Our target is the PTS EIIB type-1 domain of GlvB, a phosphotransferase enzyme IIB component from Shigella flexneri.

Here is its sequence: LDQAAGILQALGGVGNISSINNCATRLRIALHDMSQTLDDEVFKKLGAHGVFRSGDAIQVIIGLHVSQLREQLDSLINSHQSA

And here is the 78-residue minibinder we start from: SPEARRRMLRKWKRSMRETYREARAAGMPKEEIIRILRGVVRSMRAVDAEIALEAIEEIRDLDPDVFDYLLRRWKAES

Folding the sequences together gives this model.
């Protein structure tokens, strides 16, 4: 949960997230404003192996526990509804 | 089941291939690509070492040098 909360903050908070999903080992996040994200180093300290950025999309390489992390992120976003 | 195992292998191979290609497209030096892939492989190994080893094979045709490094690290960490 601390990992999920930290990643949410590093993405610029709930209000900056347009959508979240995942594939086998990475989060795929669409953002409203890429400039609100924190540096790759912050994501790496939170456990990411790497970060890829393209346009309005960011991908955070997590590993096989990514689906559990995505569910935790969804839960945090739902409980805030809008930040 | 054999079908679930096969599906897992296909997903893990795709993850290896896509991660490599995206890191290359991002212009990452080979050293960083290896670091990322080792992290992914470690997470796979914790779940199923036999399938994880088979997933590493996906890199052989994409980048033999990275493949050789991943395999050497796999053996050293066994």
């Amino acid at each position: 949960l601390d990992q999920a909360a930290g990643i949410l903050q590093a993405l610029g908070g709930v209000g900056n997230i347009s959508s979240i999903n995942n594939c086998a080992t990475r989060l795929r996040i669409a953002l409203h404003d890429m400039s609100q994200t924190l540096d790759d180093e912050v994501f790496k300290k939170l456990g990411a192996h790497g970060v890829f950025r393209s346009g309005d999309a960011i991908q955070v390489i997590i590993g096989l526990h990514v689906s559990q992390l995505r569910e935790q992120l969804d839960s945090l976003i739902n409980s805030h509804q809008s930040a | 089941s054999p079908e679930a195992r096969r599906r897992m292998l296909r997903k893990w191979k795709r993850s290896m291939r896509e991660t490599y290609r995206e890191a290359r497209a991002a212009g990452m030096p080979k050293e960083e690509i290896i670091r990322i892939l080792r992290g992914v492989v470690r997470s796979m190994r914790a779940v199923d070492a036999e399938i994880a080893l088979e997933a590493i094979e996906e890199i052989r045709d994409l980048d033999p040098d990275v493949f050789d490094y991943l395999l050497r690290r796999w053996k050293a960490e066994s």

Every structure and binding effect I describe is predicted by computation, and none is measured.

## Design 1: E32→A, S43→T, M44→V

We begin with three mutations on the binder's second helix. In the parent, meaning our best design so far, E32 forms a salt bridge with target K44. Binder S43 rests against target G63 and L64 and hydrogen-bonds to that leucine's backbone, while binder M44 leans on the same leucine.

The predicted affinity trails the parent's, so we keep the parent. The model cannot place this binder with confidence, which leaves no new contacts to interpret. Alanine cannot form a salt bridge, but any of the three mutations could be responsible.

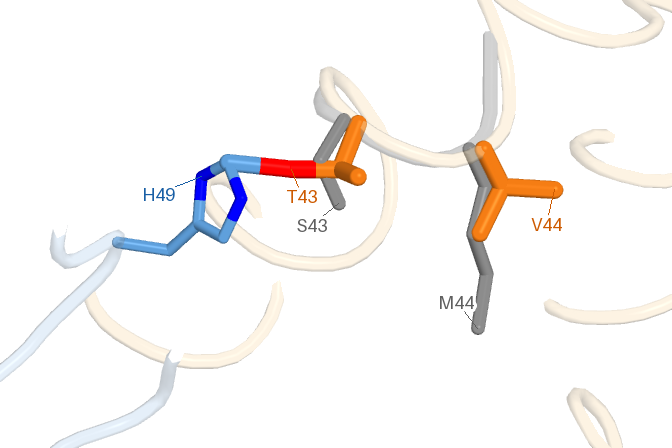
S43→T and M44→V with target H49, the old binder overlaid on the new pose, with old side chains gray, new ones orange and target residues blue. Only one of the repeated predictions is pictured each time, with dashes for its possible hydrogen bonds; the text follows the consensus of the predictions, so the two can differ.

## Design 2: E32→Y, G39→H, M44→W

Now three side chains on that helix grow. They replace the glutamate paired with target K44, a glycine that grazes target H49, and the methionine against target L64.

Together they make for a worse predicted binder, and we drop them. Again there is no reliable pose. Crowding is plausible with so much added bulk, although we have no contacts to confirm it.

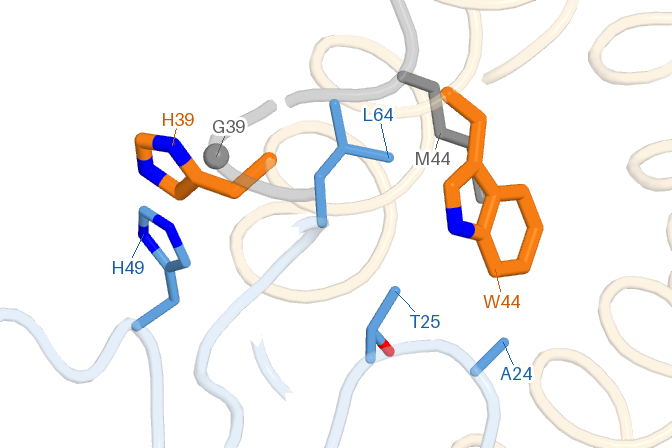
M44→W and G39→H with target A24, T25, H49 and L64.

## Design 3: W12→Y, M44→I, D61→E

Binder W12, on the first helix, and M44 both lie against target L64. Binder D61, on the third helix, has no lasting contact with the target.

With these mutations, computed binding comes out weaker than for the parent, which stays. The pose is uncertain. Two neighbors of target L64 change at once, so we cannot judge either substitution separately.

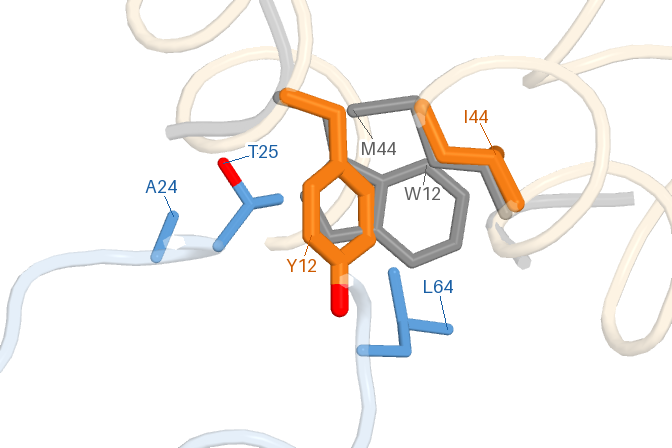
W12→Y and M44→I with target A24, T25 and L64.

## Design 4: V40→T

Binder V40 sits on the second helix, against target T25. Threonine keeps its branched shape and swaps a methyl group for a hydroxyl.

When this single mutation is modeled, it appears to impair binding, so valine stays. We get no trustworthy pose, but the similar shapes suggest that polarity is the problem: burying a hydroxyl is costly unless it finds a partner.

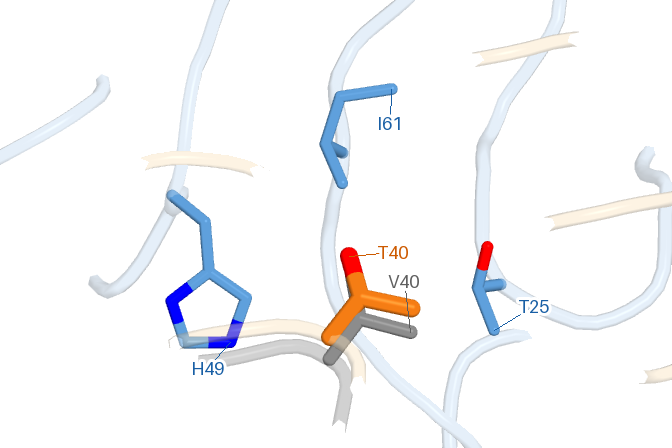
V40→T with target T25, H49 and I61.

## Design 5: S15→D, E18→W, M28→K

On the binder's first helix, S15 hydrogen-bonds to target T25, and E18 forms a salt bridge with target R28. In the following loop, M28 touches target F52.

The predicted affinity slightly exceeds the parent's, and all three mutations go forward. Binder D15 keeps the bond to target T25, nestles against A24, accepts hydrogen bonds from the backbone of both, and pairs with target R26. A carboxylate suits a loop offering backbone NH groups beside an arginine.

Binder W18 lies across target R26, F52 and Q59, and binder K28 still touches F52. Meanwhile, binder T19 and E22 lose their polar links to target R26, which may offset part of the gain.

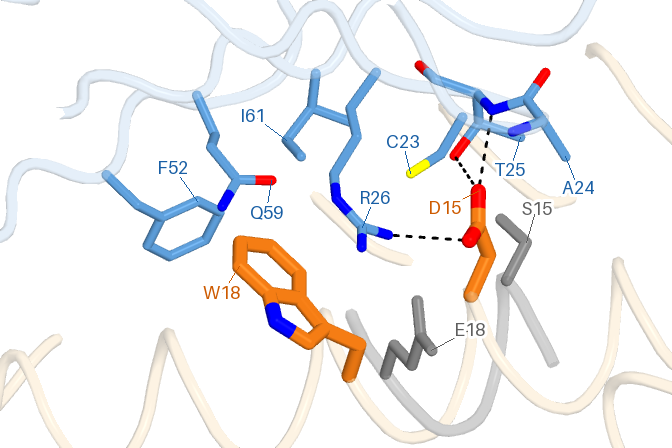
S15→D and E18→W with target A24, T25, R26, F52 and Q59.

## Design 6: V47→R

Binder V47, further along the second helix, is another neighbor of target L64. Here a short hydrophobic side chain becomes long and charged.

Against the target, V47→R is expected to make for a better binder, and this becomes the parent. Arginine still contacts L64, presumably through its hydrocarbon stem. Elsewhere, binder T19 and E22 recover their links to target R26, and E22 hydrogen-bonds to target Q59. Binder W18 loses target F52 and Q59, and binder D15 loses its bond to the backbone of target T25. The binder may be settling differently, since the local contact does not explain the gain.

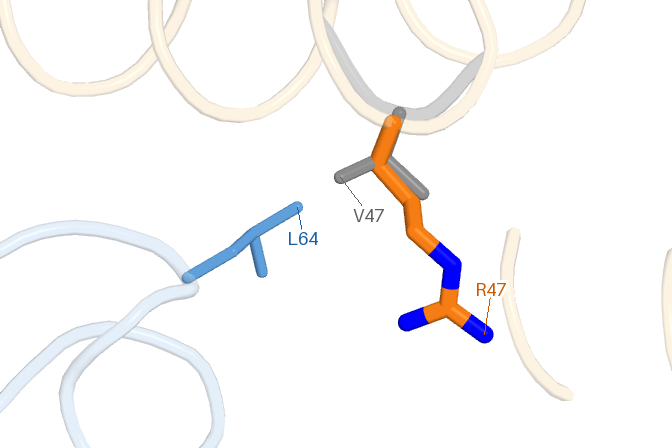
V47→R with target L64.

## Design 7: W12→L, R14→K, E22→M

Back on the binder's first helix, W12 rests on target L64, and R14 has no steady partner. Binder E22 forms a salt bridge with target R26, hydrogen-bonds to Q59 and touches F52.

With these mutations, predicted binding comes out stronger, and we keep all three. Binder M22 retains only the F52 contact, L12 just brushes target T25 and L64, and K14 stays off the interface. Binder V40 picks up target H49, and binder D48 reaches target L64. Binder T19, K28 and S43 lose target R26, D40 and G63, respectively.

Methionine may suit an aromatic ring better than glutamate does, but this design cannot separate that effect from the smaller side chain at position 12.

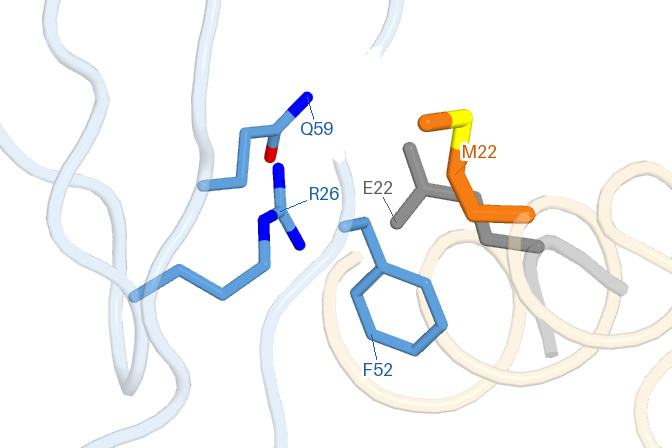
E22→M with target R26, F52 and Q59.

## Design 8: E32→Y

In the current parent, binder E32 only skims target K44. This time tyrosine replaces it with no other change.

As modeled, E32→Y appears to leave binding about the same, and the parent stays. Binder Y32 and I36 now meet target F52, binder M22 reaches target Q59, and the backbone of binder D15 hydrogen-bonds to target R26. However, binder W18 comes away from R26, so gains and losses may cancel.

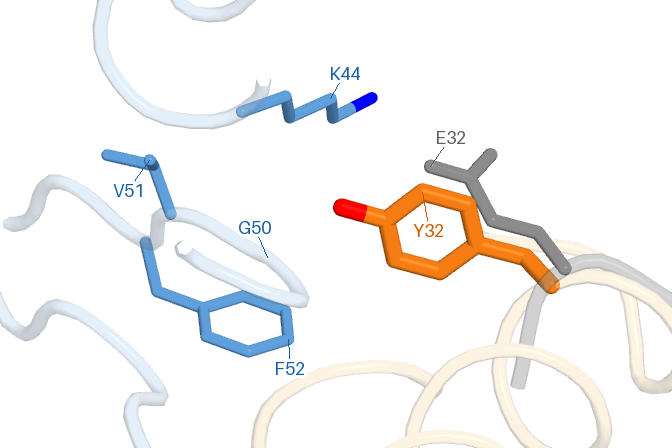
E32→Y with target K44, G50, V51 and F52.

## Design 9: D15→R, I36→Q, V40→T

Binder D15 holds the target's A24, T25 and R26. On the binder's second helix, I36 covers target H49, G50 and I61, while V40 touches target T25 and H49.

The computed affinity falls far below the parent's, and we discard the set. No dependable pose emerges. Arginine would bring a positive charge toward target R26, and the other mutations make hydrophobic contacts polar. Each could hurt, though only V40→T has been tested alone.

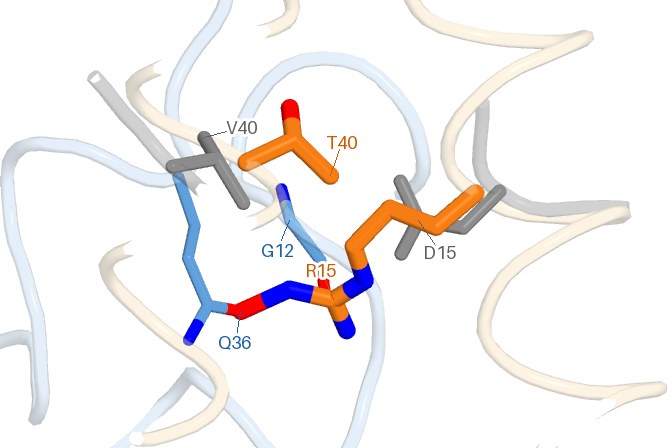
D15→R and V40→T with target G12 and Q36, the old binder overlaid on the new pose.

## Design 10: M44→I

Binder M44 still lies against target L64. Isoleucine is also hydrophobic, but shorter and branched.

M44→I makes for a far better predicted binder, and we carry it forward. I44 itself only grazes L64. Around it, binder L12 settles onto target A24 and L64, and binder S43 regains target G63. Binder D15, V40 and D48 lose packing against target T25, H49 and L64, respectively.

Perhaps the compact side chain lets its neighbors seat better, although the contacts hardly explain so large a gain. Notice that this mutation also appears in design 3, with different companions and a different parent. A losing combination can conceal a useful mutation.

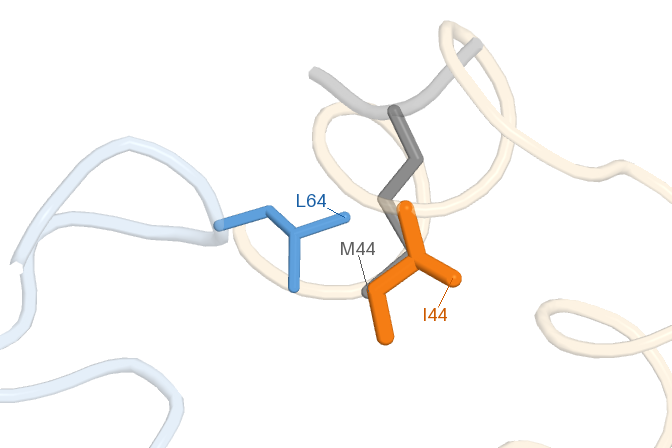
M44→I with target L64.

## Design 11: K14→R, W18→E, M22→E, K28→M

Four binder positions return to their starting residues. K14 is off the interface, W18 spans target R26, F52 and Q59, and binder M22 and K28 both touch F52.

With these reversions, modeled binding comes out far weaker, so the parent stands. Yet binder E18 forms salt bridges with target R26 and R28, and binder T19, E22 and M28 all contact target F52. Binder D15 gains packing but loses its bond to the backbone of target A24, and binder I36 loses target H49.

The likely lesson is that salt bridges, which compete with water, do not replace the hydrophobic cover from positions 18 and 22. We cannot say which position matters more.

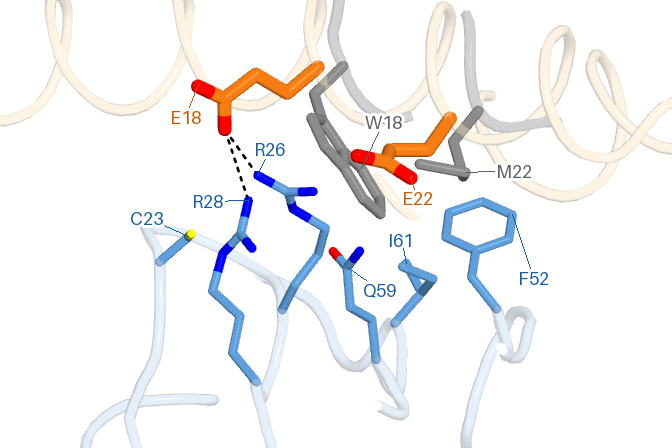
W18→E and M22→E with target R26, R28, F52 and Q59.

## Design 12: I34→V

Binder I34 is on the second helix but makes no persistent target contact. Valine shortens it by one carbon.

In the model, this appears to leave binding essentially unaffected, and we stay with the parent. V34 does not engage the target either, which fits the result. Binder L12 loses target A24 at little apparent cost.

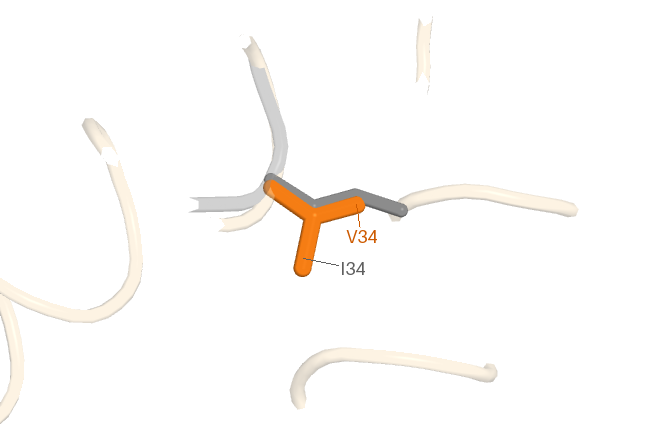
I34→V, with no target residue near enough to draw.

## Design 13: D15→S

Binder D15 hydrogen-bonds to the backbone of target A24 and T25 and to the T25 side chain, and pairs with target R26. Here it alone returns to serine.

The predicted affinity conferred by D15→S trails the parent's, so aspartate stays. Serine keeps only the hydrogen bond to the T25 side chain. Contacts shift elsewhere too, with binder R35 approaching the like-charged target K44. This design isolates the value of aspartate, probably because a carboxylate can engage backbone and arginine together.

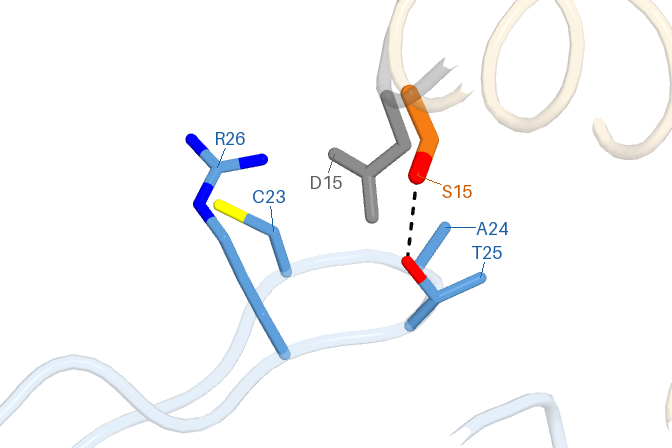
D15→S with target C23, A24, T25 and R26.

## Design 14: I34→V, D61→E, Y69→R, W74→F

These mutations fall on the binder's second, third and fourth helices. None of the old residues has a steady target contact.

The set makes for a slightly better predicted binder, and we keep it. The new residues also stay off the interface, so contacts do not explain the gain. An effect on the binder's own fold is possible.

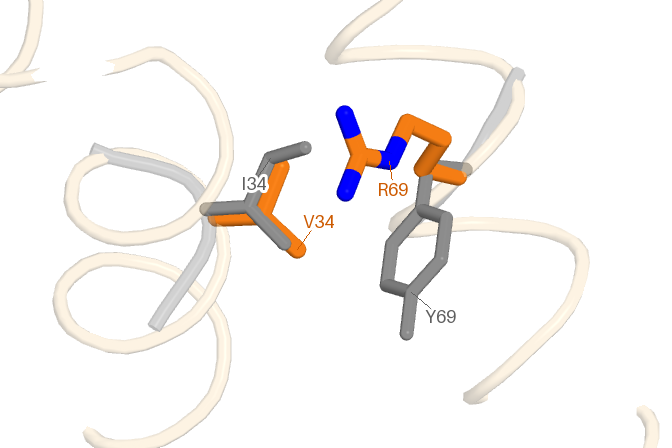
I34→V and Y69→R, with no target residue near enough to draw.

## What the predictions favor

Design 14 is our best overall, with a confidently modeled interface and far better predicted binding than the start. It carries W12→L, R14→K, S15→D, E18→W, E22→M, M28→K, I34→V, M44→I, V47→R, D61→E, Y69→R and W74→F.

Here is its sequence: SPEARRRMLRKLKKDMRWTYRMARAAGKPKEEIVRILRGVVRSIRARDAEIALEAIEEIRELDPDVFDRLLRRFKAES

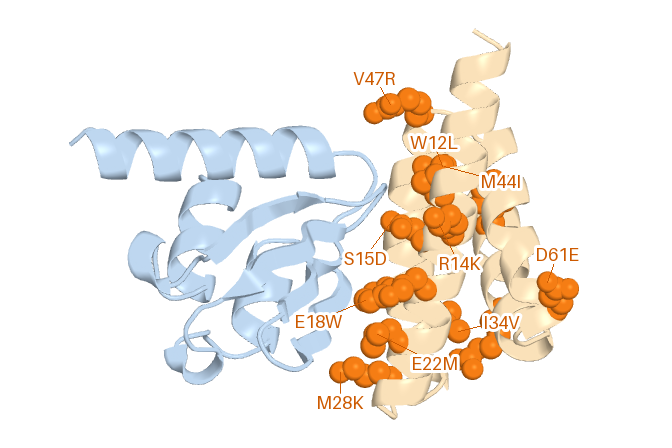
The whole final complex, with the target pale blue, the binder pale orange and side chains that differ from the start as orange spheres.

So what does this target want? On the binder's first helix, the predictions favor aspartate at 15, facing the target's A24, T25 and R26. Beside it they favor hydrophobic cover for target F52, supplied by binder W18, M22 and A23, though that evidence comes from grouped mutations.

On the second helix, the favored design keeps nonpolar I36 against target H49, G50 and I61, and V40 against target T25. Target L64 is surrounded by binder L12, I44 and R47, with binder S43 hydrogen-bonding to its backbone. Single mutations support isoleucine over methionine at 44 and arginine over valine at 47. Binder E32 pairs with target K44, but tyrosine does about as well.

The predictions argue against serine at 15 and threonine at 40. Less directly, they warn against a positive charge at 15, a polar residue at 36, and trading the hydrophobic side chains at 18 and 22 for glutamates, even when that buys salt bridges.